The target was a pentapeptide repeat-containing protein from Enterobacteriaceae, possibly just one domain of it. Its binding site combined a short helical stretch and the adjoining loop with a patch of aspartates and cysteines in the repeats.

Target sequence: MNSADLSKILEEHKVWITSMRESGSRANLRGANLRDADLRGADLCDADLCGANLRDANLRDADLCDADLRDAD

Starting nanobody: QVQLVESGGGLVQAGGSLRLSCAASGSTSIPSLMGWYRQAPGKQRDFLAVISSTGRTYYADSVKGRFTISRDNAKNTAYLQMNSLKVEDTAVYYCAAQTPEDRDRGYWGQGTQVTVSS

Structure prediction before any mutation:
Amino acid sequence: MNSADLSKILEEHKVWITSMRESGSRANLRGANLRDADLRGADLCDADLCGANLRDANLRDADLCDADLRDAD
Amino acid sequence: QVQLVESGGGLVQAGGSLRLSCAASGSTSIPSLMGWYRQAPGKQRDFLAVISSTGRTYYADSVKGRFTISRDNAKNTAYLQMNSLKVEDTAVYYCAAQTPEDRDRGYWGQGTQVTVSS
């Protein structure tokens, strides 16, 4: 997954957070290849990361409250 | 079913402060997000602030520096500290929350009136 696509997903997710789910989109990163991704400080509360490959990703200071991480690496 | 009850609204002079509280009940888990919004007559509802269960905060630019959101997870309560109030802050203030078990809707309180006089 390229960084521009990831950035767009995260921007829509932030709108979904701040609108109380009335606009934007929940981040759908199910099965995504995020190996080595830069996710520092990412707003991922309630994101769908089920089955994502997060090996060697940088998650420093990311907010993963209630994110779905089932079967993620 | 989640219920939200706002308190702390009222009449205040410009330059003054108010603290709003929002108590959540009826949830099987603590809300992932709690937030504050306001609506003045004839206007659309405005986003003010959101806080996650881990304490990550988000603010509208219009209130950054004057308003502070916080929460107490043990009491299942969110707060909005409002300082340096202006007449333009006059509105009905709404609390909102969302839970991880119900991702297709948010829950909203009935609102509390804040009136700022010059």

Numbering runs sequentially along each chain, without an antibody scheme. All structures and binding effects described here were computed, not measured.

At the start, the nanobody's CDR2 faced target Asp43, Asp63 and Cys65, and its CDR1 reached Ile17, Cys45, Asp46 and Asp66. CDR3 lay along target Met20 and Arg21, while framework aromatics covered Thr18 and Met20. Each mutant was built on, and compared with, the best design so far, called the template.

## Mutant 1: L33A/Q98M

L33A/Q98M was predicted to be tolerated, with no real change, and the template stayed. In CDR1, Ala33 gave up the leucine's packing against target Ile17 and Cys45. In CDR3, Met98 lost the glutamine's hydrogen bond to target Arg21 but reached Ile17, so one replacement may have compensated for the other.

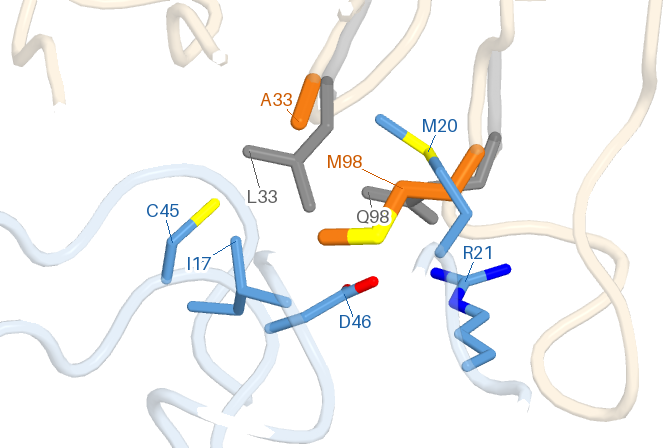
L33A/Q98M near target Ile17, Met20, Arg21 and Cys45, with old side chains gray, new ones orange and target residues blue. Throughout, dashed lines are the polar contacts of just the one model drawn; the text goes by what most predictions agree on, which may be fewer bonds.

## Mutant 2: T54I

T54I made the nanobody less likely to bind, by the model. Thr54 in CDR2 had hydrogen-bonded to target Asp63 and rested against Cys65. The mutant could not be placed reliably, but isoleucine lacks a hydroxyl, which suggests that the bond mattered.

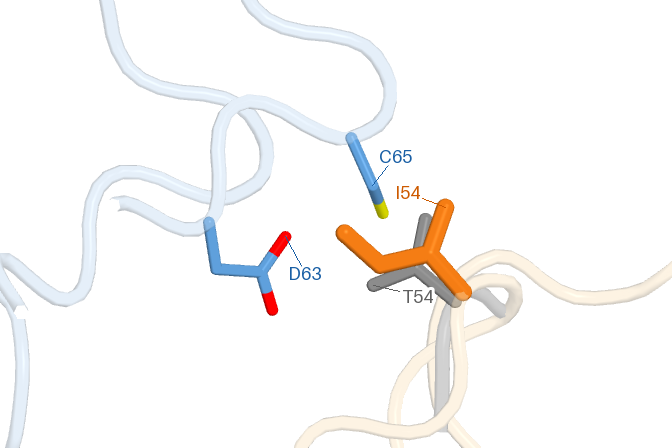
T54I beside target Asp63 and Cys65.

## Mutant 3: R56S

R56S was predicted to be severely damaging. Arg56 in CDR2 had formed a salt bridge with target Asp43, bonded to the backbone of Gly41 and Asp61, and lain against Asp63. No dependable complex emerged. Serine is uncharged and much shorter, and probably could not replace that network in this template.

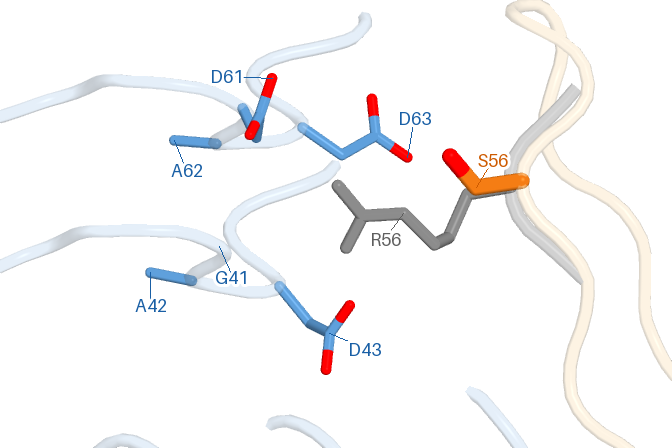
R56S laid onto the template's pose, near target Gly41, Asp43, Asp61 and Asp63.

## Mutant 4: L33P/P100S

With L33P/P100S, binding became far less likely, by the model, and the binding mode was uncertain. Leu33 had covered target Ile17 and Cys45, and Pro100 in CDR3 had rested on target Asp66. Adding or removing proline alters backbone freedom, so either loop might have changed shape.

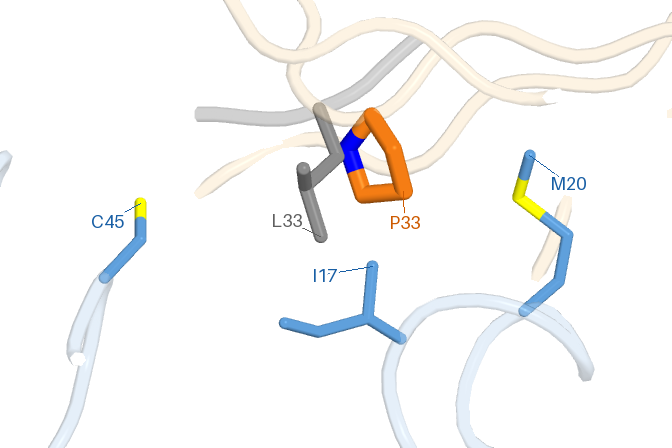
L33P near target Ile17, Met20 and Cys45.

## Mutant 5: S53R/R56K

The CDR2 pair S53R/R56K was predicted to be damaging. Ser53 had only grazed the target, whereas Arg53 formed a salt bridge with Asp66. Lys56 kept the bridge to target Asp43 but lost the bond to Asp61, and nanobody Ser32 let go of target Asp46. Those losses may have outweighed the new charge pair.

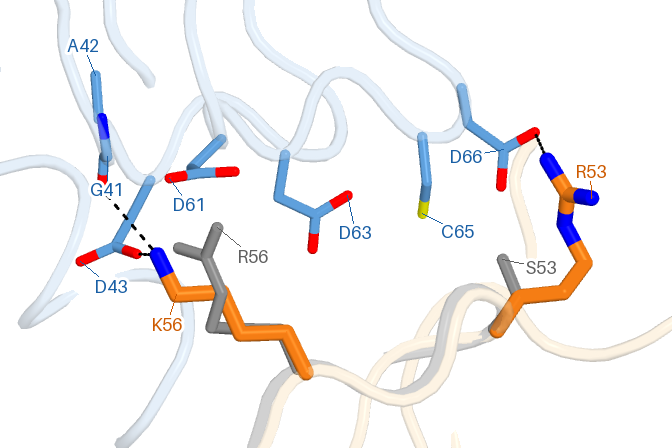
S53R/R56K near target Asp43, Asp61, Asp63 and Asp66.

## Mutant 6: L33G/Q98Y

L33G/Q98Y left the nanobody much less likely to bind, by the model. No trustworthy structure resulted. Glycine removed the side chain that had covered target Ile17 and Cys45, while tyrosine put a bulky ring where Gln98 had met target Met20 and Arg21. A cavity, crowding or both could explain it.

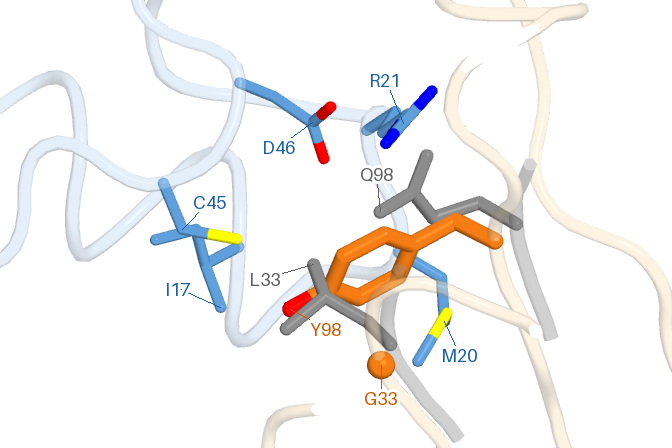
L33G/Q98Y near target Ile17, Met20, Arg21 and Cys45.

## Mutant 7: Y58I

Y58I was predicted to be advantageous and became the template. Ile58 in CDR2 still packed against target Lys14, Thr18 and Asp43, but lost the tyrosine's Ile17 contact and hydrogen bond to Asp43. Nanobody Gln98 gained a bond to the target's Ile17 backbone, while Arg103 lost its links to target Arg21, Asp46 and Asp66. These contacts do not readily explain the gain.

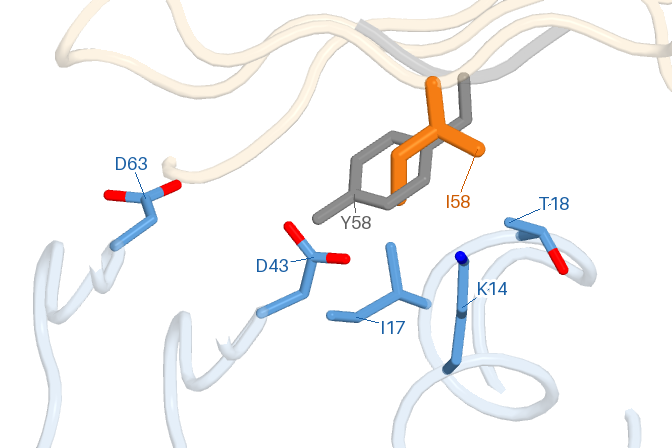
Y58I near target Lys14, Ile17, Thr18 and Asp43.

## Mutant 8: A96L/R105D

The prediction for A96L/R105D, both in CDR3, was strongly damaging, with no settled complex. Ala96 had sat against target Met20, where leucine might not fit. The side chain of Arg105 had only brushed target Met20 and Arg21, but aspartate brought negative charge toward a largely acidic protein.

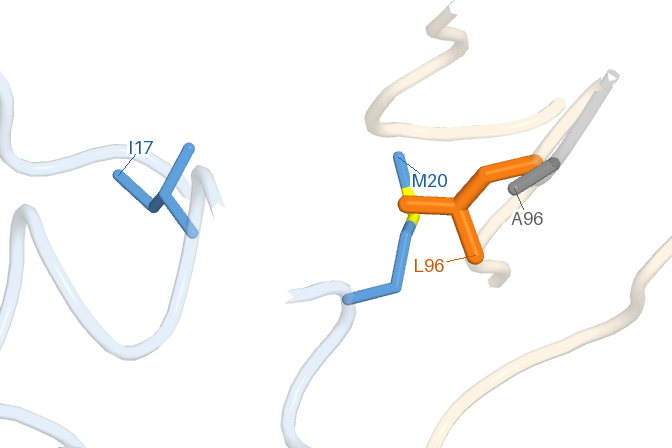
A96L laid onto the template's pose, beside target Ile17 and Met20.

## Mutant 9: R56S

R56S, now on the Ile58 template, was predicted to be damaging. Ser56 still touched target Asp63, but the salt bridge to Asp43 and the backbone bonds to Gly41 and Asp61 were gone. Nanobody Arg103 regained a bond to target Arg21, apparently too little compensation.

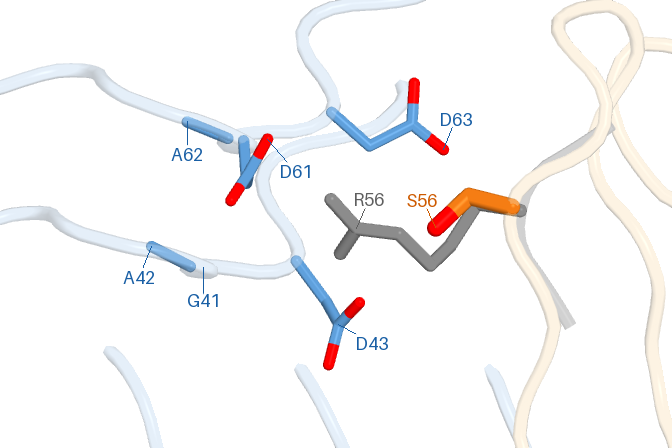
R56S near target Gly41, Asp43, Asp61 and Asp63.

## Mutant 10: I58Y/R103H

The I58Y/R103H mutant was less likely to bind, by the model. Tyr58 recovered its contact with target Ile17 and its bond to Asp43. In CDR3, His103 exchanged an awkward approach of like charges at target Arg26 for a hydrogen bond, and also touched Trp16. Both looked helpful, but restoring tyrosine undid the earlier gain, so histidine need not have been at fault.

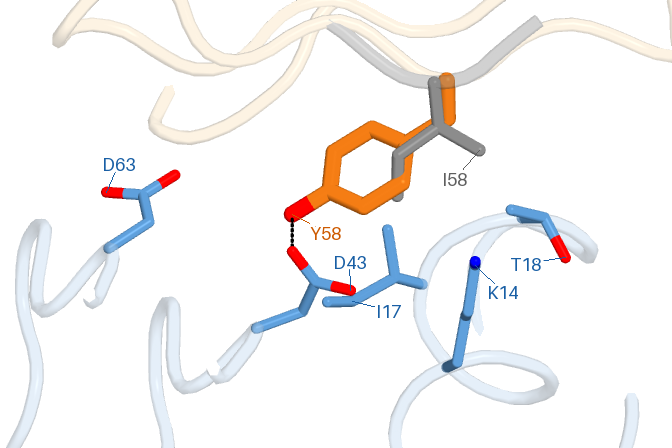
I58Y near target Lys14, Ile17, Thr18 and Asp43.

## Mutant 11: S52T

S52T was predicted to be highly damaging, and the model could not position the mutant with confidence. Ser52 in CDR2 had hydrogen-bonded to target Asp63. Threonine keeps a hydroxyl, so its extra methyl group may have crowded the site or turned that hydroxyl away.

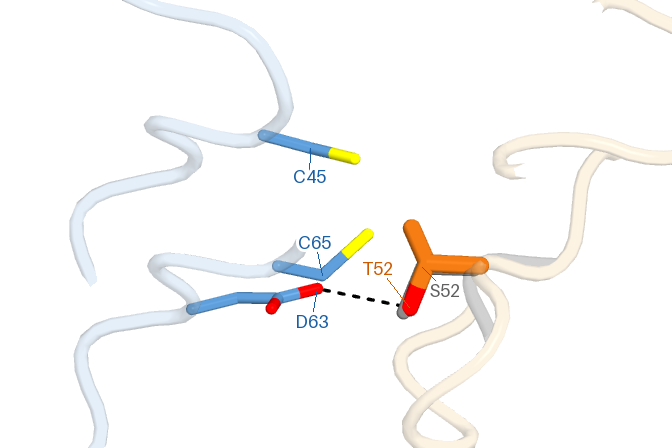
S52T near target Cys45, Asp63 and Cys65.

## Mutant 12: S53F/P100F

By the model, S53F/P100F was far less likely to bind. Ser53 had lain at the edge of target Cys65 and Asp66, with Pro100 against Asp66. No credible arrangement was found, but large hydrophobic rings are plausibly poor neighbors for a carboxylate that needs water or hydrogen-bond donors.

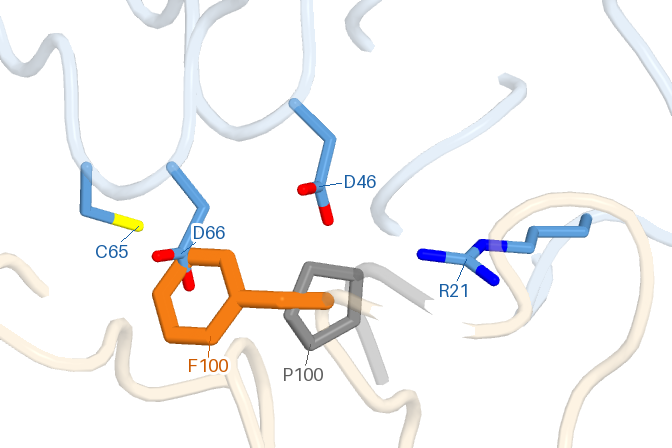
P100F laid onto the template's pose, near target Arg21, Asp46, Cys65 and Asp66.

## Mutant 13: S32D/T54F

S32D/T54F was predicted to be very damaging, leaving the geometry unresolved. Ser32 in CDR1 had donated a hydrogen bond to target Asp46, and Thr54 had bonded to target Asp63. Aspartate would be repelled by such partners, and phenylalanine offers them no donor, so either could have been responsible.

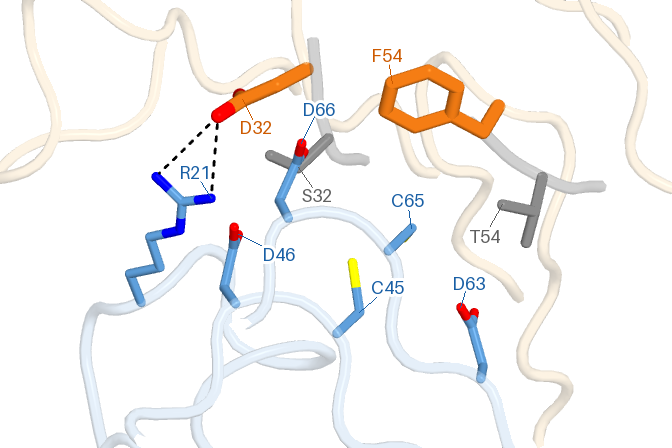
S32D/T54F near target Asp46, Asp63, Cys65 and Asp66.

## Mutant 14: I58P/D104W

Binding was much less likely, by the model, after I58P/D104W, and no reliable complex formed. Ile58 had packed against target Lys14, Thr18 and Asp43, and proline may have distorted its strand. Asp104 in CDR3 had scarcely reached target Arg21, so the old contacts say little about tryptophan's effect.

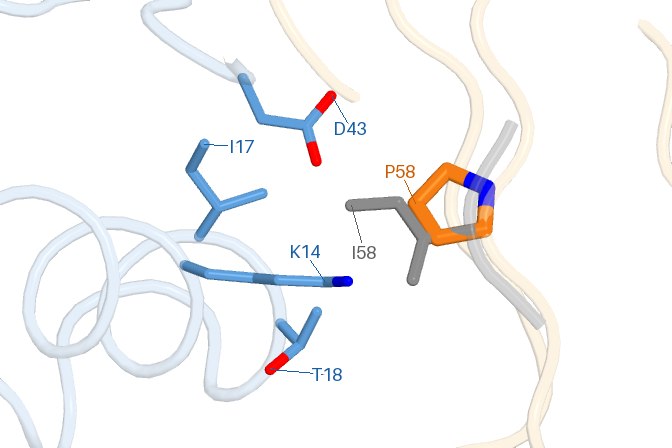
I58P near target Lys14, Ile17, Thr18 and Asp43.

## Mutant 15: S52G

S52G was predicted to be severely damaging and gave no dependable structure. Glycine removed the hydroxyl that had bonded to target Asp63. Together with the threonine result, this suggests that position 52 needed both serine's donor and its small size.

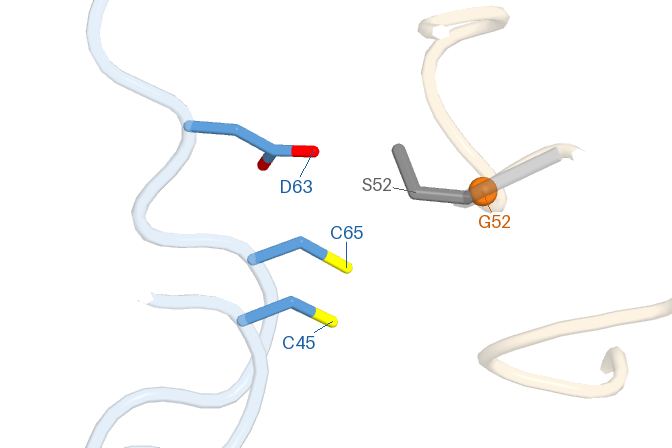
S52G near target Cys45, Asp63 and Cys65.

## Mutant 16: L33Y/R56S

L33Y/R56S was predicted to be highly advantageous and became the template. Tyr33 covered target Ile17 and Cys45, as leucine had. Ser56 gave up the arginine's network but now hydrogen-bonded to target Asp63, and nanobody Gly106 gained a backbone bond to target Met20.

Because R56S alone had hurt this same template, the gain depended on Tyr33. Its larger ring may have filled the surface better or used room vacated by arginine, though L33Y was never tried alone.

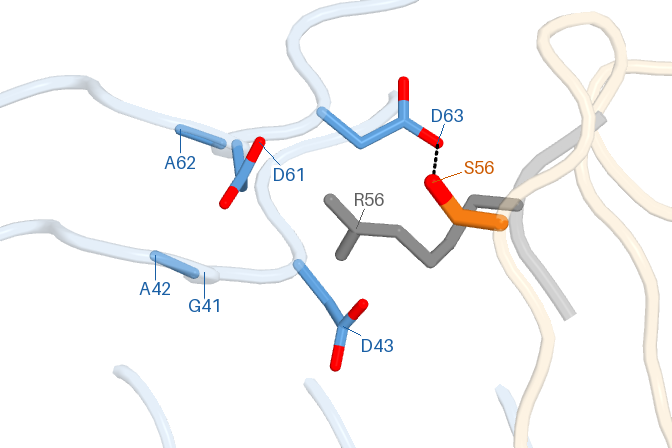
R56S near target Gly41, Asp43, Asp61 and Asp63.

## Mutant 17: T54H/Q98H

T54H/Q98H made binding far less likely, by the model. His54 touched target Cys65 but lost the threonine's bond to Asp63. His98 stayed against target Met20 and Arg21, trading a bond to the Ile17 backbone for one to Arg21. The loss at Asp63 echoed T54I, although either histidine could have contributed.

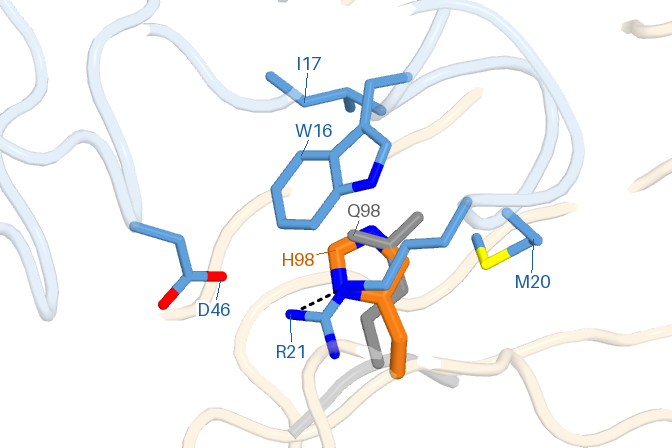
Q98H near target Trp16, Ile17, Met20 and Arg21.

## Mutant 18: R103D/R105E

The charge reversals R103D/R105E were predicted to be strongly damaging. In this template, Arg103 had packed against target Trp16, Arg21 and Arg26, formed a salt bridge with Asp46 and bonded to the Asp66 backbone. Asp103 lost nearly all contact, while Glu105 sat close to target Glu22. Lost attraction and new repulsion probably outweighed any relief of the like-charge strain at Arg26.

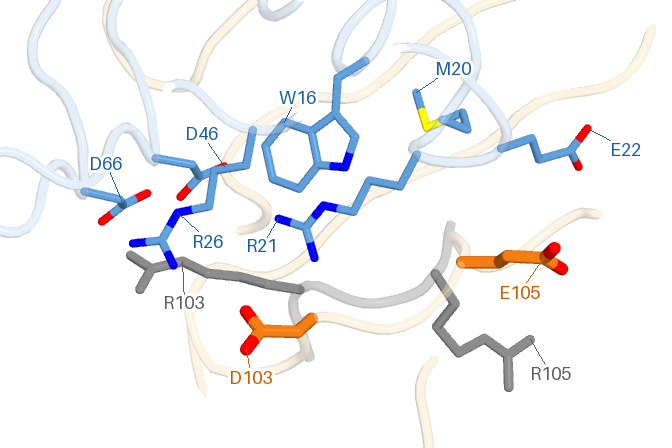
R103D/R105E near target Trp16, Arg21, Glu22, Arg26 and Asp46.

## Mutant 19: I58Y/P100A

I58Y/P100A was predicted to be advantageous and was kept. Tyr58 again reached target Ile17 and bonded to Asp43, while Ala100 preserved the proline's contact with target Asp66. Nanobody Tyr33 now also touched and hydrogen-bonded to Asp43. Tyr58 may have suited its new neighbors, or alanine may have relaxed CDR3, but neither replacement was isolated here.

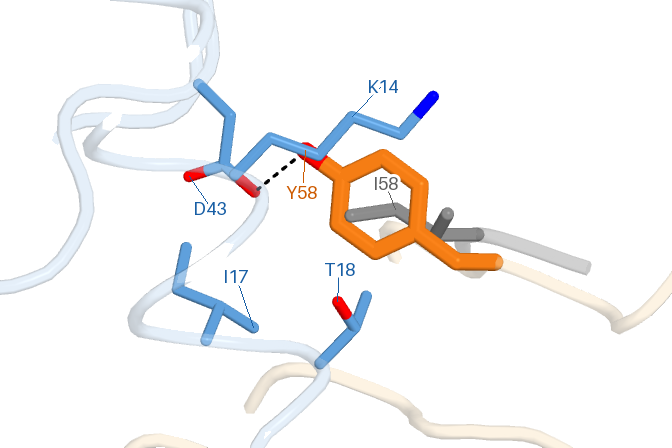
I58Y near target Lys14, Ile17, Thr18 and Asp43.

## What the target wants

The best design was mutant 19, which differed from the start by L33Y/R56S/P100A. It was far more likely to bind, by the model, and its interface was predicted with confidence.

Final nanobody: QVQLVESGGGLVQAGGSLRLSCAASGSTSIPSYMGWYRQAPGKQRDFLAVISSTGSTYYADSVKGRFTISRDNAKNTAYLQMNSLKVEDTAVYYCAAQTAEDRDRGYWGQGTQVTVSS

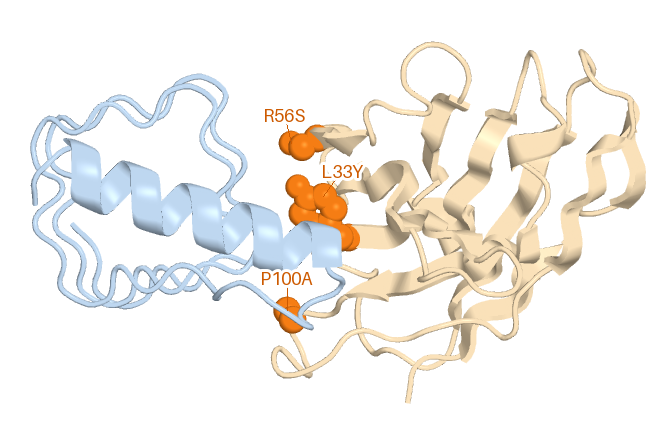
The final complex, with the target pale blue, the nanobody pale orange and side chains that differ from the start as orange spheres.

The predictions favored small hydroxyl side chains facing the target's aspartates: nanobody Ser52, Thr54 and Ser56 around Asp63, and Ser32 between Asp46 and Asp66. Ser56 was favored only alongside Tyr33, and with Leu33 arginine did better. Tyrosines at 33 and 58 supplied both cover for target Ile17 and donors for Asp43, although isoleucine at 58 was preferred in the starting background.

In CDR3, the favored design kept small Ala96 against target Met20, Gln98 bonded to the Ile17 backbone, compact Ala100 beside Asp66, and Arg103 paired with Asp46. The loop's backbone also bonded to target Met20 and Arg21. Framework Tyr37, Phe47 and Trp108 covered target Thr18 and Met20, but were never varied.

The predictions argued against replacing Ser52 or Thr54. Mutants that added acidic residues at 32, 103 or 105, bulk at 53, 96 or 100, or proline at 33 or 58 also fared poorly, though that evidence came from paired replacements.